An isoleucine at the start of a proline-rich loop sits in the middle of this site on the target, a DUF2267 domain-containing protein from Actinomycetes. The binder is a 70-residue helical minibinder. All structures and effects on binding described here are computed, not measured.

Target sequence: MQYDEFITSVGARGVPREEADTLTHATLRVLAERLTGGEAHDLRAQLPGELQADLIPPTPEAEPFGPAEFAQRVARQAKTEEADARQGMVAVLATTQDAVEPGEFDDVLAQLGREYAELIGSAR

Starting binder: MEIEEKIEKVLEIIEKLSGEAKIKLLAQYEQYLEAYEEMKGDPEAYKYFLKRFKEFLEEVEEEYKEEEKQ

Structure prediction before any mutation:
């Protein structure tokens, strides 16, 4: 999936067009905090070049926060309201699932946990 | 060049650190070195890599700014 297709798909999931780029970058950066470095590496290899640098892990260890904290971090990075950040988070994660090999996203979901899987599944 | 000067300063900071702080910062720096090798051949990826790397270097400088004065 190319960058423009990725952003279009995020917008199709209810994210305002003027925020889709910003929320995509912010969500992937927060995802890099939540995943182990090996998983972030494997995931970014399947994303458009414009998004790969977002998945450079900022810490040596993954931080095991849940979806509420995830959304709060997205809101801070995107400088947007928490409700928009939550919508953006779910849209971006669902688009990432469509963009990569199913086995790769299964590994991501295993690290994220059931709460995230339910949120992403409902966005489809 | 600005980024080269920032790299030199960050490496000096790392050299002066010890213990967990040094290990953590080296591990973060090595993540960027790995990403550089991956992304340097793709113009779109490399453009965003440089932005992220510059941000990282600036954050390290800001966090350890006082150590330059000894």
């Amino acid at each position: 999936m190319q960058y423009d297709e990725f952003i279009t798909s995020v917008g199709a999931r209810g994210v305002p067009r003027e925020e889709a780029d910003t929320l995509t970058h912010a969500t992937l950066r927060v995802l890099a905090e939540r995943l182990t470095g090996g998983e972030a590496h494997d995931l970014r290899a399947q994303l458009p070049g414009e998004l790969q640098a977002d998945l450079i892990p900022p810490t040596p260890e993954a931080e095991p926060f849940g979806p509420a904290e995830f959304a709060q971090r997205v809101a801070r990075q995107a400088k947007t309201e928490e409700a928009d950040a939550r919508q953006g988070m779910v849209a971006v994660l669902a688009t990432t699932q469509d963009a990569v090999e199913p086995g790769e996203f299964d590994d991501v979901l295993a690290q994220l946990g059931r709460e995230y899987a339910e949120l992403i599944g409902s966005a489809r | 060049m600005e980024i080269e000067e920032k790299i030199e300063k960050v490496l000096e900071i790392i050299e002066k650190l010890s213990g967990e702080a040094k290990i953590k910062l080296l591990a973060q720096y090595e993540q960027y070195l790995e990403a550089y090798e991956e992304m340097k051949g793709d113009p779109e990826a490399y453009k965003y890599f440089l932005k992220r790397f510059k941000e990282f270097l600036e954050e390290v400088e800001e966090e350890y700014k006082e150590e330059e004065k000894q």

That isoleucine, the target's I56, is surrounded by Y32, A35 and M39 from the binder's second helix and F49 from its third. The second helix also follows the target's loop from P57 to P60. At the edges, the binder's E38 and E55 form salt bridges with the target's R44 and R29, respectively.

The first design makes the change Y48E, and its predicted effect is to leave binding about as it is. The tyrosine, on the binder's third helix, lies against the target's H25 and E50, while glutamate reaches only E50. The ring's contact with H25 seems to add little. The starting binder remains the running best.

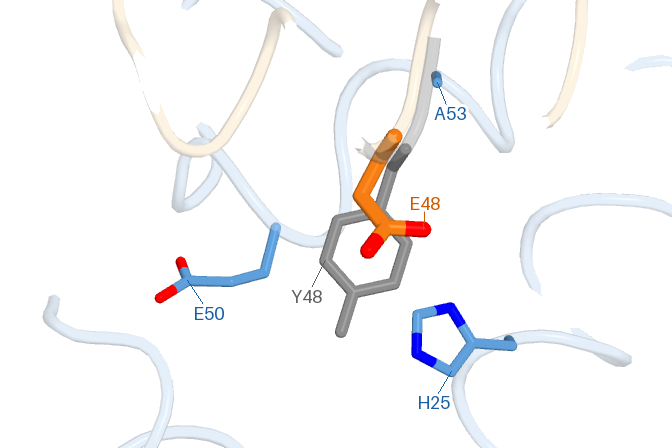
Y48E, with the old side chain in gray, the new one in orange and the target's H25, E50 and A53 in blue. Only one of the repeated predictions is pictured each time, with dashes for its possible hydrogen bonds; the text follows the consensus of the predictions, so the two can differ.

Adding M39Q to the binder should make binding weaker. The methionine reaches from the second helix to the target's Q52, A53 and I56, and with glutamine there the binder cannot be placed reliably. Glutamine is similar in length, so the likely problem is a polar amide in a spot suited to a nonpolar side chain. M39 stays.

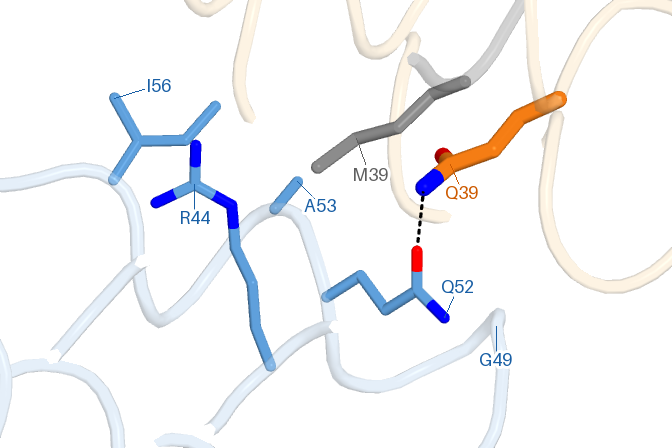
M39Q beside the target's Q52, A53 and I56.

With Y48H in place, the binder is expected to hold the target much as before. Like glutamate, histidine keeps the contact with the target's E50 and loses the one with H25, which again suggests a tolerant position. The change is not kept.

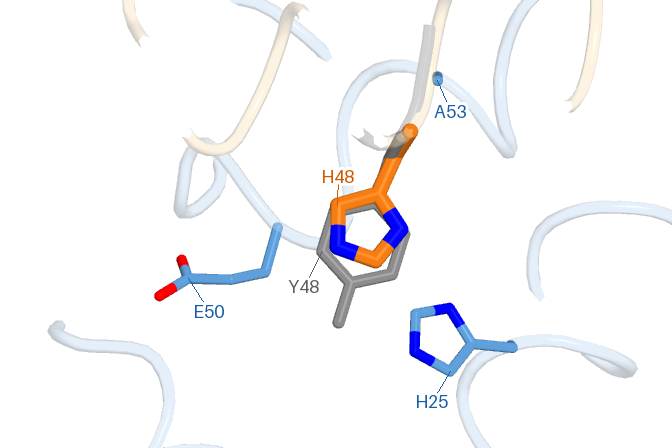
Y48H near the target's H25, E50 and A53.

What Q31Y/F49W/R52K is predicted to do to binding is weaken it greatly. In the running best, Q31 rests on the target's P57 and F49 on its I56, while R52 lies against the target's R29 and A53 and hydrogen bonds to the backbone of I56. The new design has no dependable modelled position. Larger rings may crowd the loop, or lysine may fail to replace arginine's hydrogen bonding, but the effects cannot be separated. All three changes are dropped.

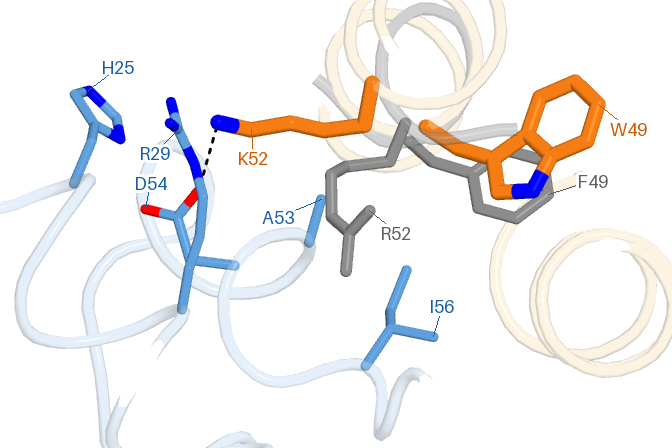
F49W/R52K with the target's R29, A53, D54 and I56.

Putting K24R into the binder should make binding much tighter. The lysine, on the second helix, touches the target's P60, whereas the arginine makes no lasting contact in this model. Elsewhere, the binder's R52 gains a hydrogen bond to the backbone of the target's D54. A small shift in how the binder sits may be responsible, since the local contacts do not explain the gain. This design becomes the running best.

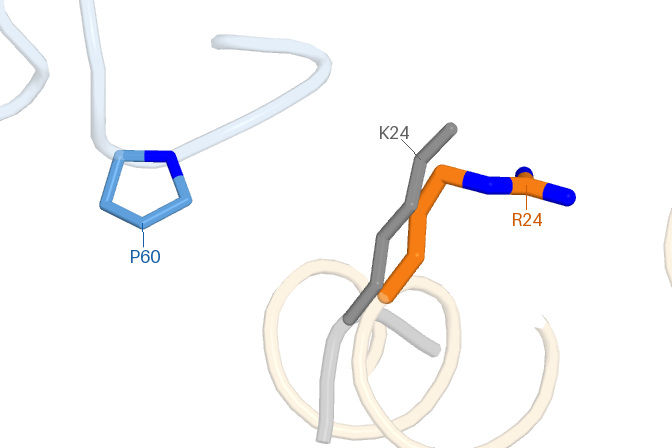
K24R next to the target's P60.

Once Q28D is added, the binder is predicted to bind far more loosely. Glutamine on the second helix lies against the target's P58, but the shorter aspartate only grazes P57, and the binder's A27 loses contact with the target's P60. A charged carboxylate is probably a poor partner for these nonpolar proline rings. The change is discarded.

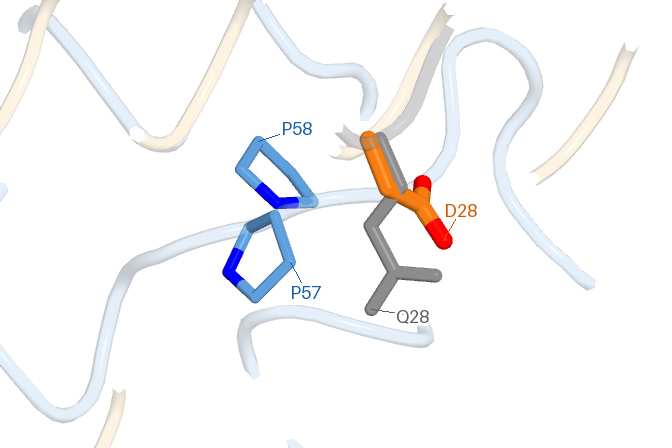
Q28D alongside the target's P57 and P58.

The computed effect of E2S is to leave binding essentially unchanged. This position is in a loop at the binder's N terminus, where neither glutamate nor serine stays in touch with the target. The running best keeps E2.

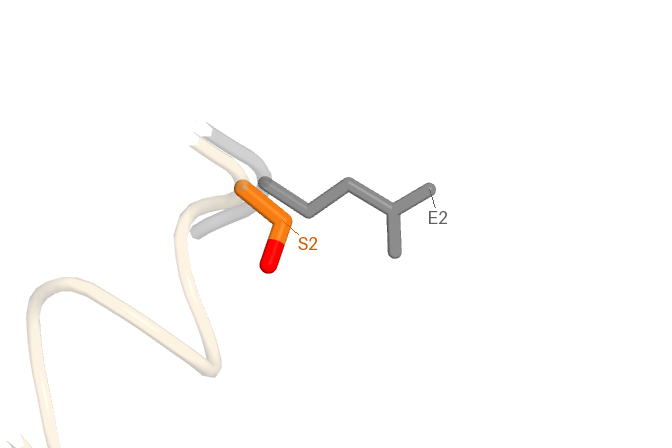
E2S, with no target residue near enough to be drawn.

Introducing Y32R should make binding much weaker. The tyrosine sits against the target's I56, which arginine hardly reaches, and the binder's R52 loses its hydrogen bond to the target's D54 backbone. A broad aromatic ring presumably covers the isoleucine better than a flexible, charged chain does. Y32 is retained.

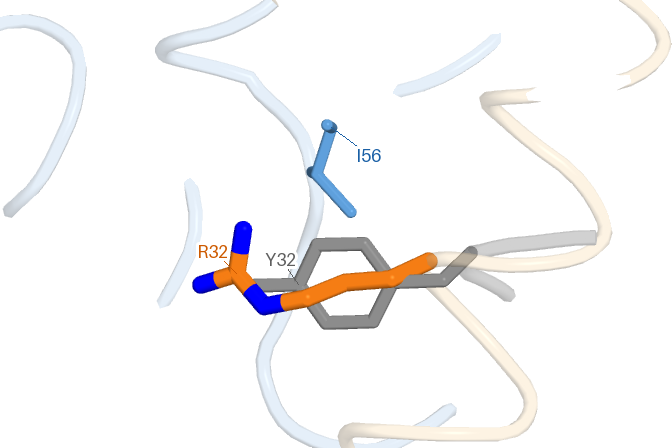
Y32R beside the target's I56.

Carrying A45N, the binder is expected to bind much more loosely. Alanine on the third helix fits against the target's G49. Asparagine keeps that contact and even adds a hydrogen bond to the target's Q52, but at the far end of the interface the binder's A27 comes away from the target's P60. Alanine facing glycine lets helices approach closely, so extra bulk may lever the binder out of position. A45 stays.

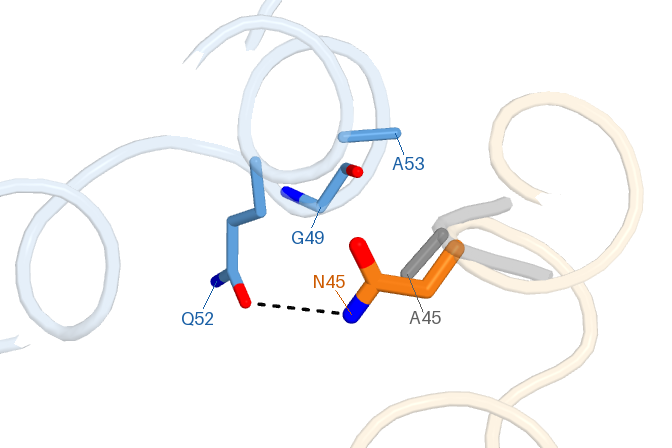
A45N opposite the target's G49, Q52 and A53.

What Q28V does to predicted binding is strengthen it greatly. Where glutamine touches the target's P58, valine touches both P58 and T59. Its compact, nonpolar branch probably fits this loop better than either glutamine or aspartate, with no polar group to pull out of water. The running best now carries K24R/Q28V.

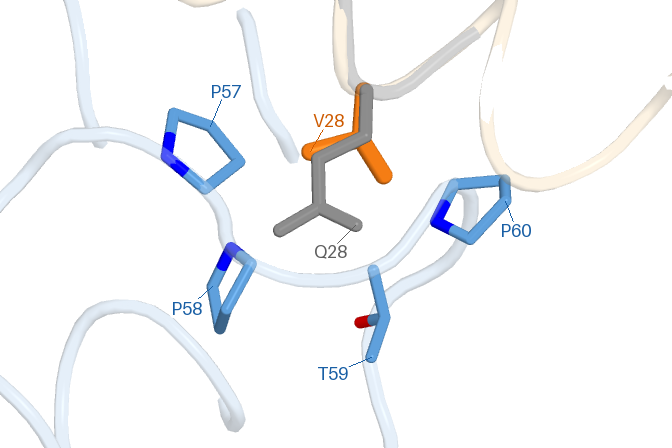
Q28V along the target's P57, P58, T59 and P60.

Adding E34F should make little difference to binding. The glutamate, on the second helix, only brushes the target's H41 and R44, and phenylalanine finds no stable contact at all. The binder's E38 also loses its hydrogen bond to the target's H41, apparently at little cost. The change is left out.

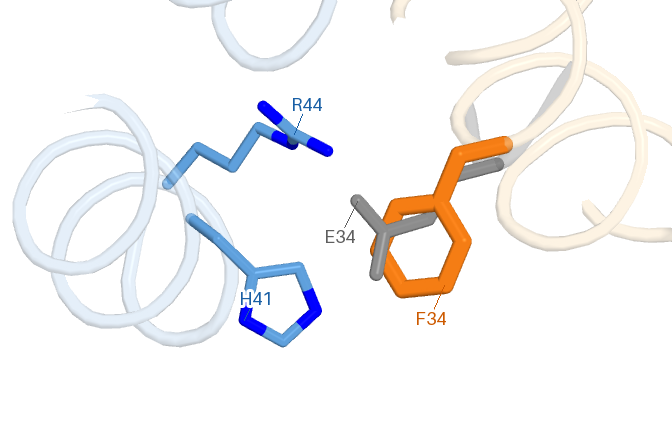
E34F near the target's H41 and R44.

With R24L/A27I/E55Q, the binder is predicted to hold the target far more loosely. In the current running best, both R24 and A27 touch the target's P60, and E55 pairs with its R29. The changed binder settles into no clear arrangement. Branched side chains may crowd the proline, and neutral glutamine cannot form the salt bridge, but no single change can be blamed. None is carried forward.

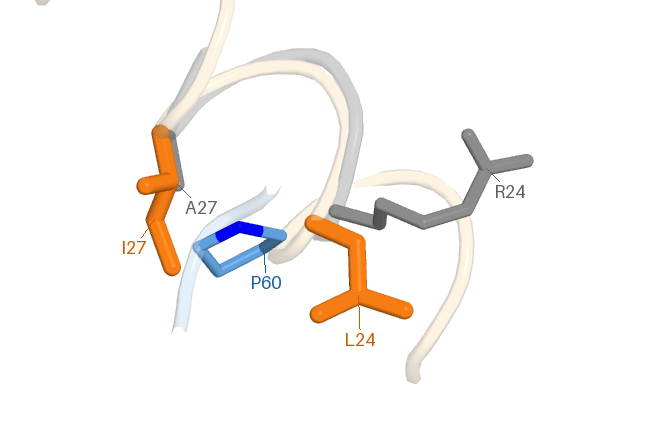
R24L/A27I, overlaid on the earlier design's pose, beside the target's P60.

Y48E is then made on the K24R/Q28V background, and its expected effect is to leave binding about where it is. Once more, contact with the target's H25 goes and contact with its E50 remains. Even a like charge beside E50 appears tolerable, perhaps because water screens it. The running best keeps Y48.

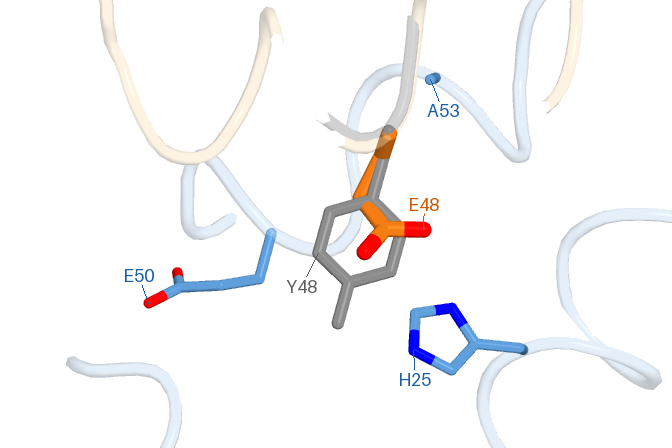
Y48E with the target's H25, E50 and A53.

Bringing in R24K/Y32W/E38A should make binding far weaker. The original residues supply R24's contact with the target's P60, Y32's contact with its I56, and E38's hydrogen bond to its H41 and salt bridge to its R44. The new complex is too uncertain to read contacts from. This design reverses the favorable K24R, enlarges a central ring and removes a charge pair, any of which could contribute. It is set aside.

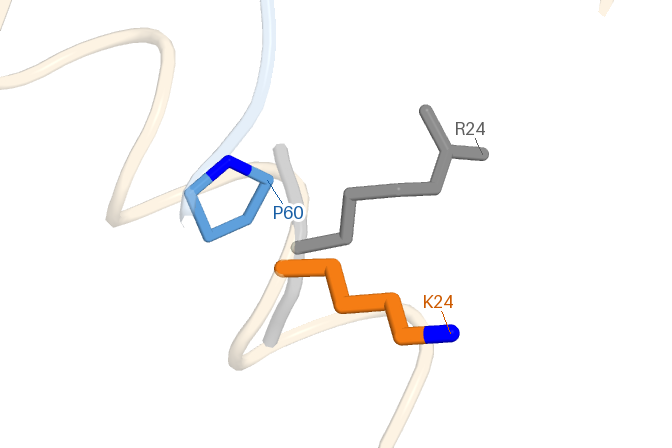
R24K, overlaid on the earlier design's pose, next to the target's P60.

Once E38K/E44V/F49Y is made, the binder is computed to bind much more loosely. Beforehand, the binder's E38 engages the target's H41 and R44, its E44 on the third helix lies against the target's G49 and E50, and its F49 touches the target's I56. Afterwards, no trustworthy placement emerges. Lysine would face a positive arginine, and tyrosine would bring a hydroxyl into a nonpolar cluster, though neither is tested alone. The running best is unchanged.

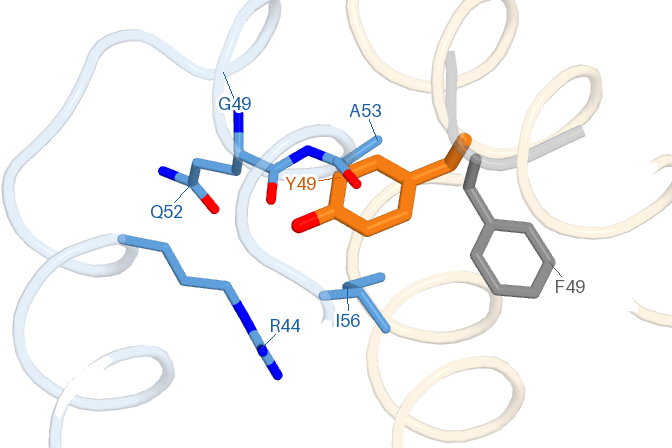
F49Y among the target's R44, G49, Q52, A53 and I56.

The predicted effect of Q31N/E44V/Y64L is to strengthen binding. N31 keeps glutamine's contact with the target's P57 and adds a hydrogen bond to its backbone. V44 still lies against the target's G49 and E50, but no longer puts a negative charge next to E50. Position 64, on the binder's third helix, has no persistent contact either way. Meanwhile, the binder's E34 gains a salt bridge with the target's R44, and its E38 loses the hydrogen bond to the target's H41. The new bonds and reduced repulsion are plausible causes, but the credit belongs to the set. E44V also appears in the preceding design, a reminder that a poor combination need not rule out each member. All three changes are kept.

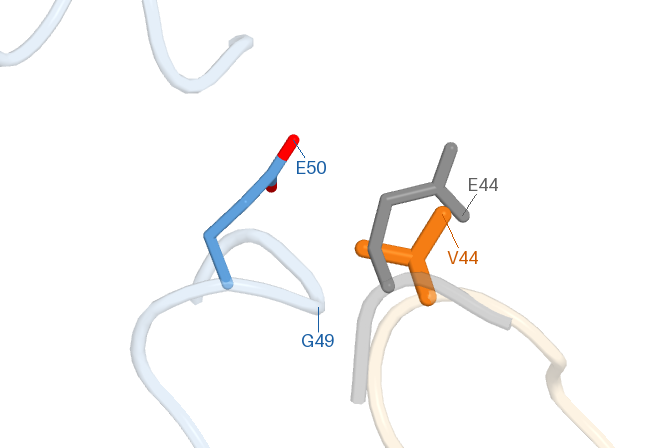
E44V facing the target's G49 and E50.

The best design overall is K24R/Q28V/Q31N/E44V/Y64L, with a confidently modelled interface and much tighter predicted binding than the start.

Final binder: MEIEEKIEKVLEIIEKLSGEAKIRLLAVYENYLEAYEEMKGDPVAYKYFLKRFKEFLEEVEEELKEEEKQ

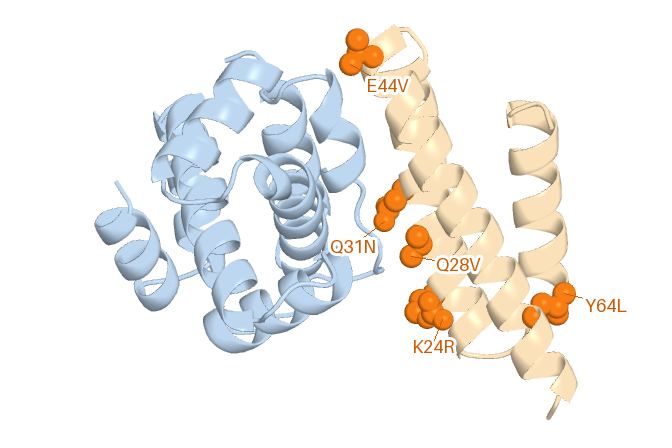
The whole final complex, with the target in pale blue, the binder in pale orange and the side chains that differ from the start as orange spheres.

Against this target, the predictions favor a nonpolar enclosure for its I56, built from the binder's Y32, A35, M39 and F49. Along the target's P57 to P60 loop, they favor arginine at binder position 24 and a compact hydrophobic side chain at 28, with A27 and a backbone-bonding N31 alongside in the best design. A small residue suits binder position 45, opposite the target's G49, and a neutral one at 44 is part of the best combination. Around the rim, that design has the binder's E34 and E38 facing the target's R44, its E55 facing the target's R29, and its R52 bonding to the backbone of the target's A53 and D54, though the worth of these interactions is not isolated. Binder positions 2, 34 and 48 tolerate the changes tried.

The predictions argue against charged or amide side chains in the I56 enclosure, an acid against the prolines, and added bulk at binder position 45, even when it brings a hydrogen bond. Larger aromatics around the target's I56 and the removal of rim salt bridges also call for caution, although they are tried only in combination with other changes.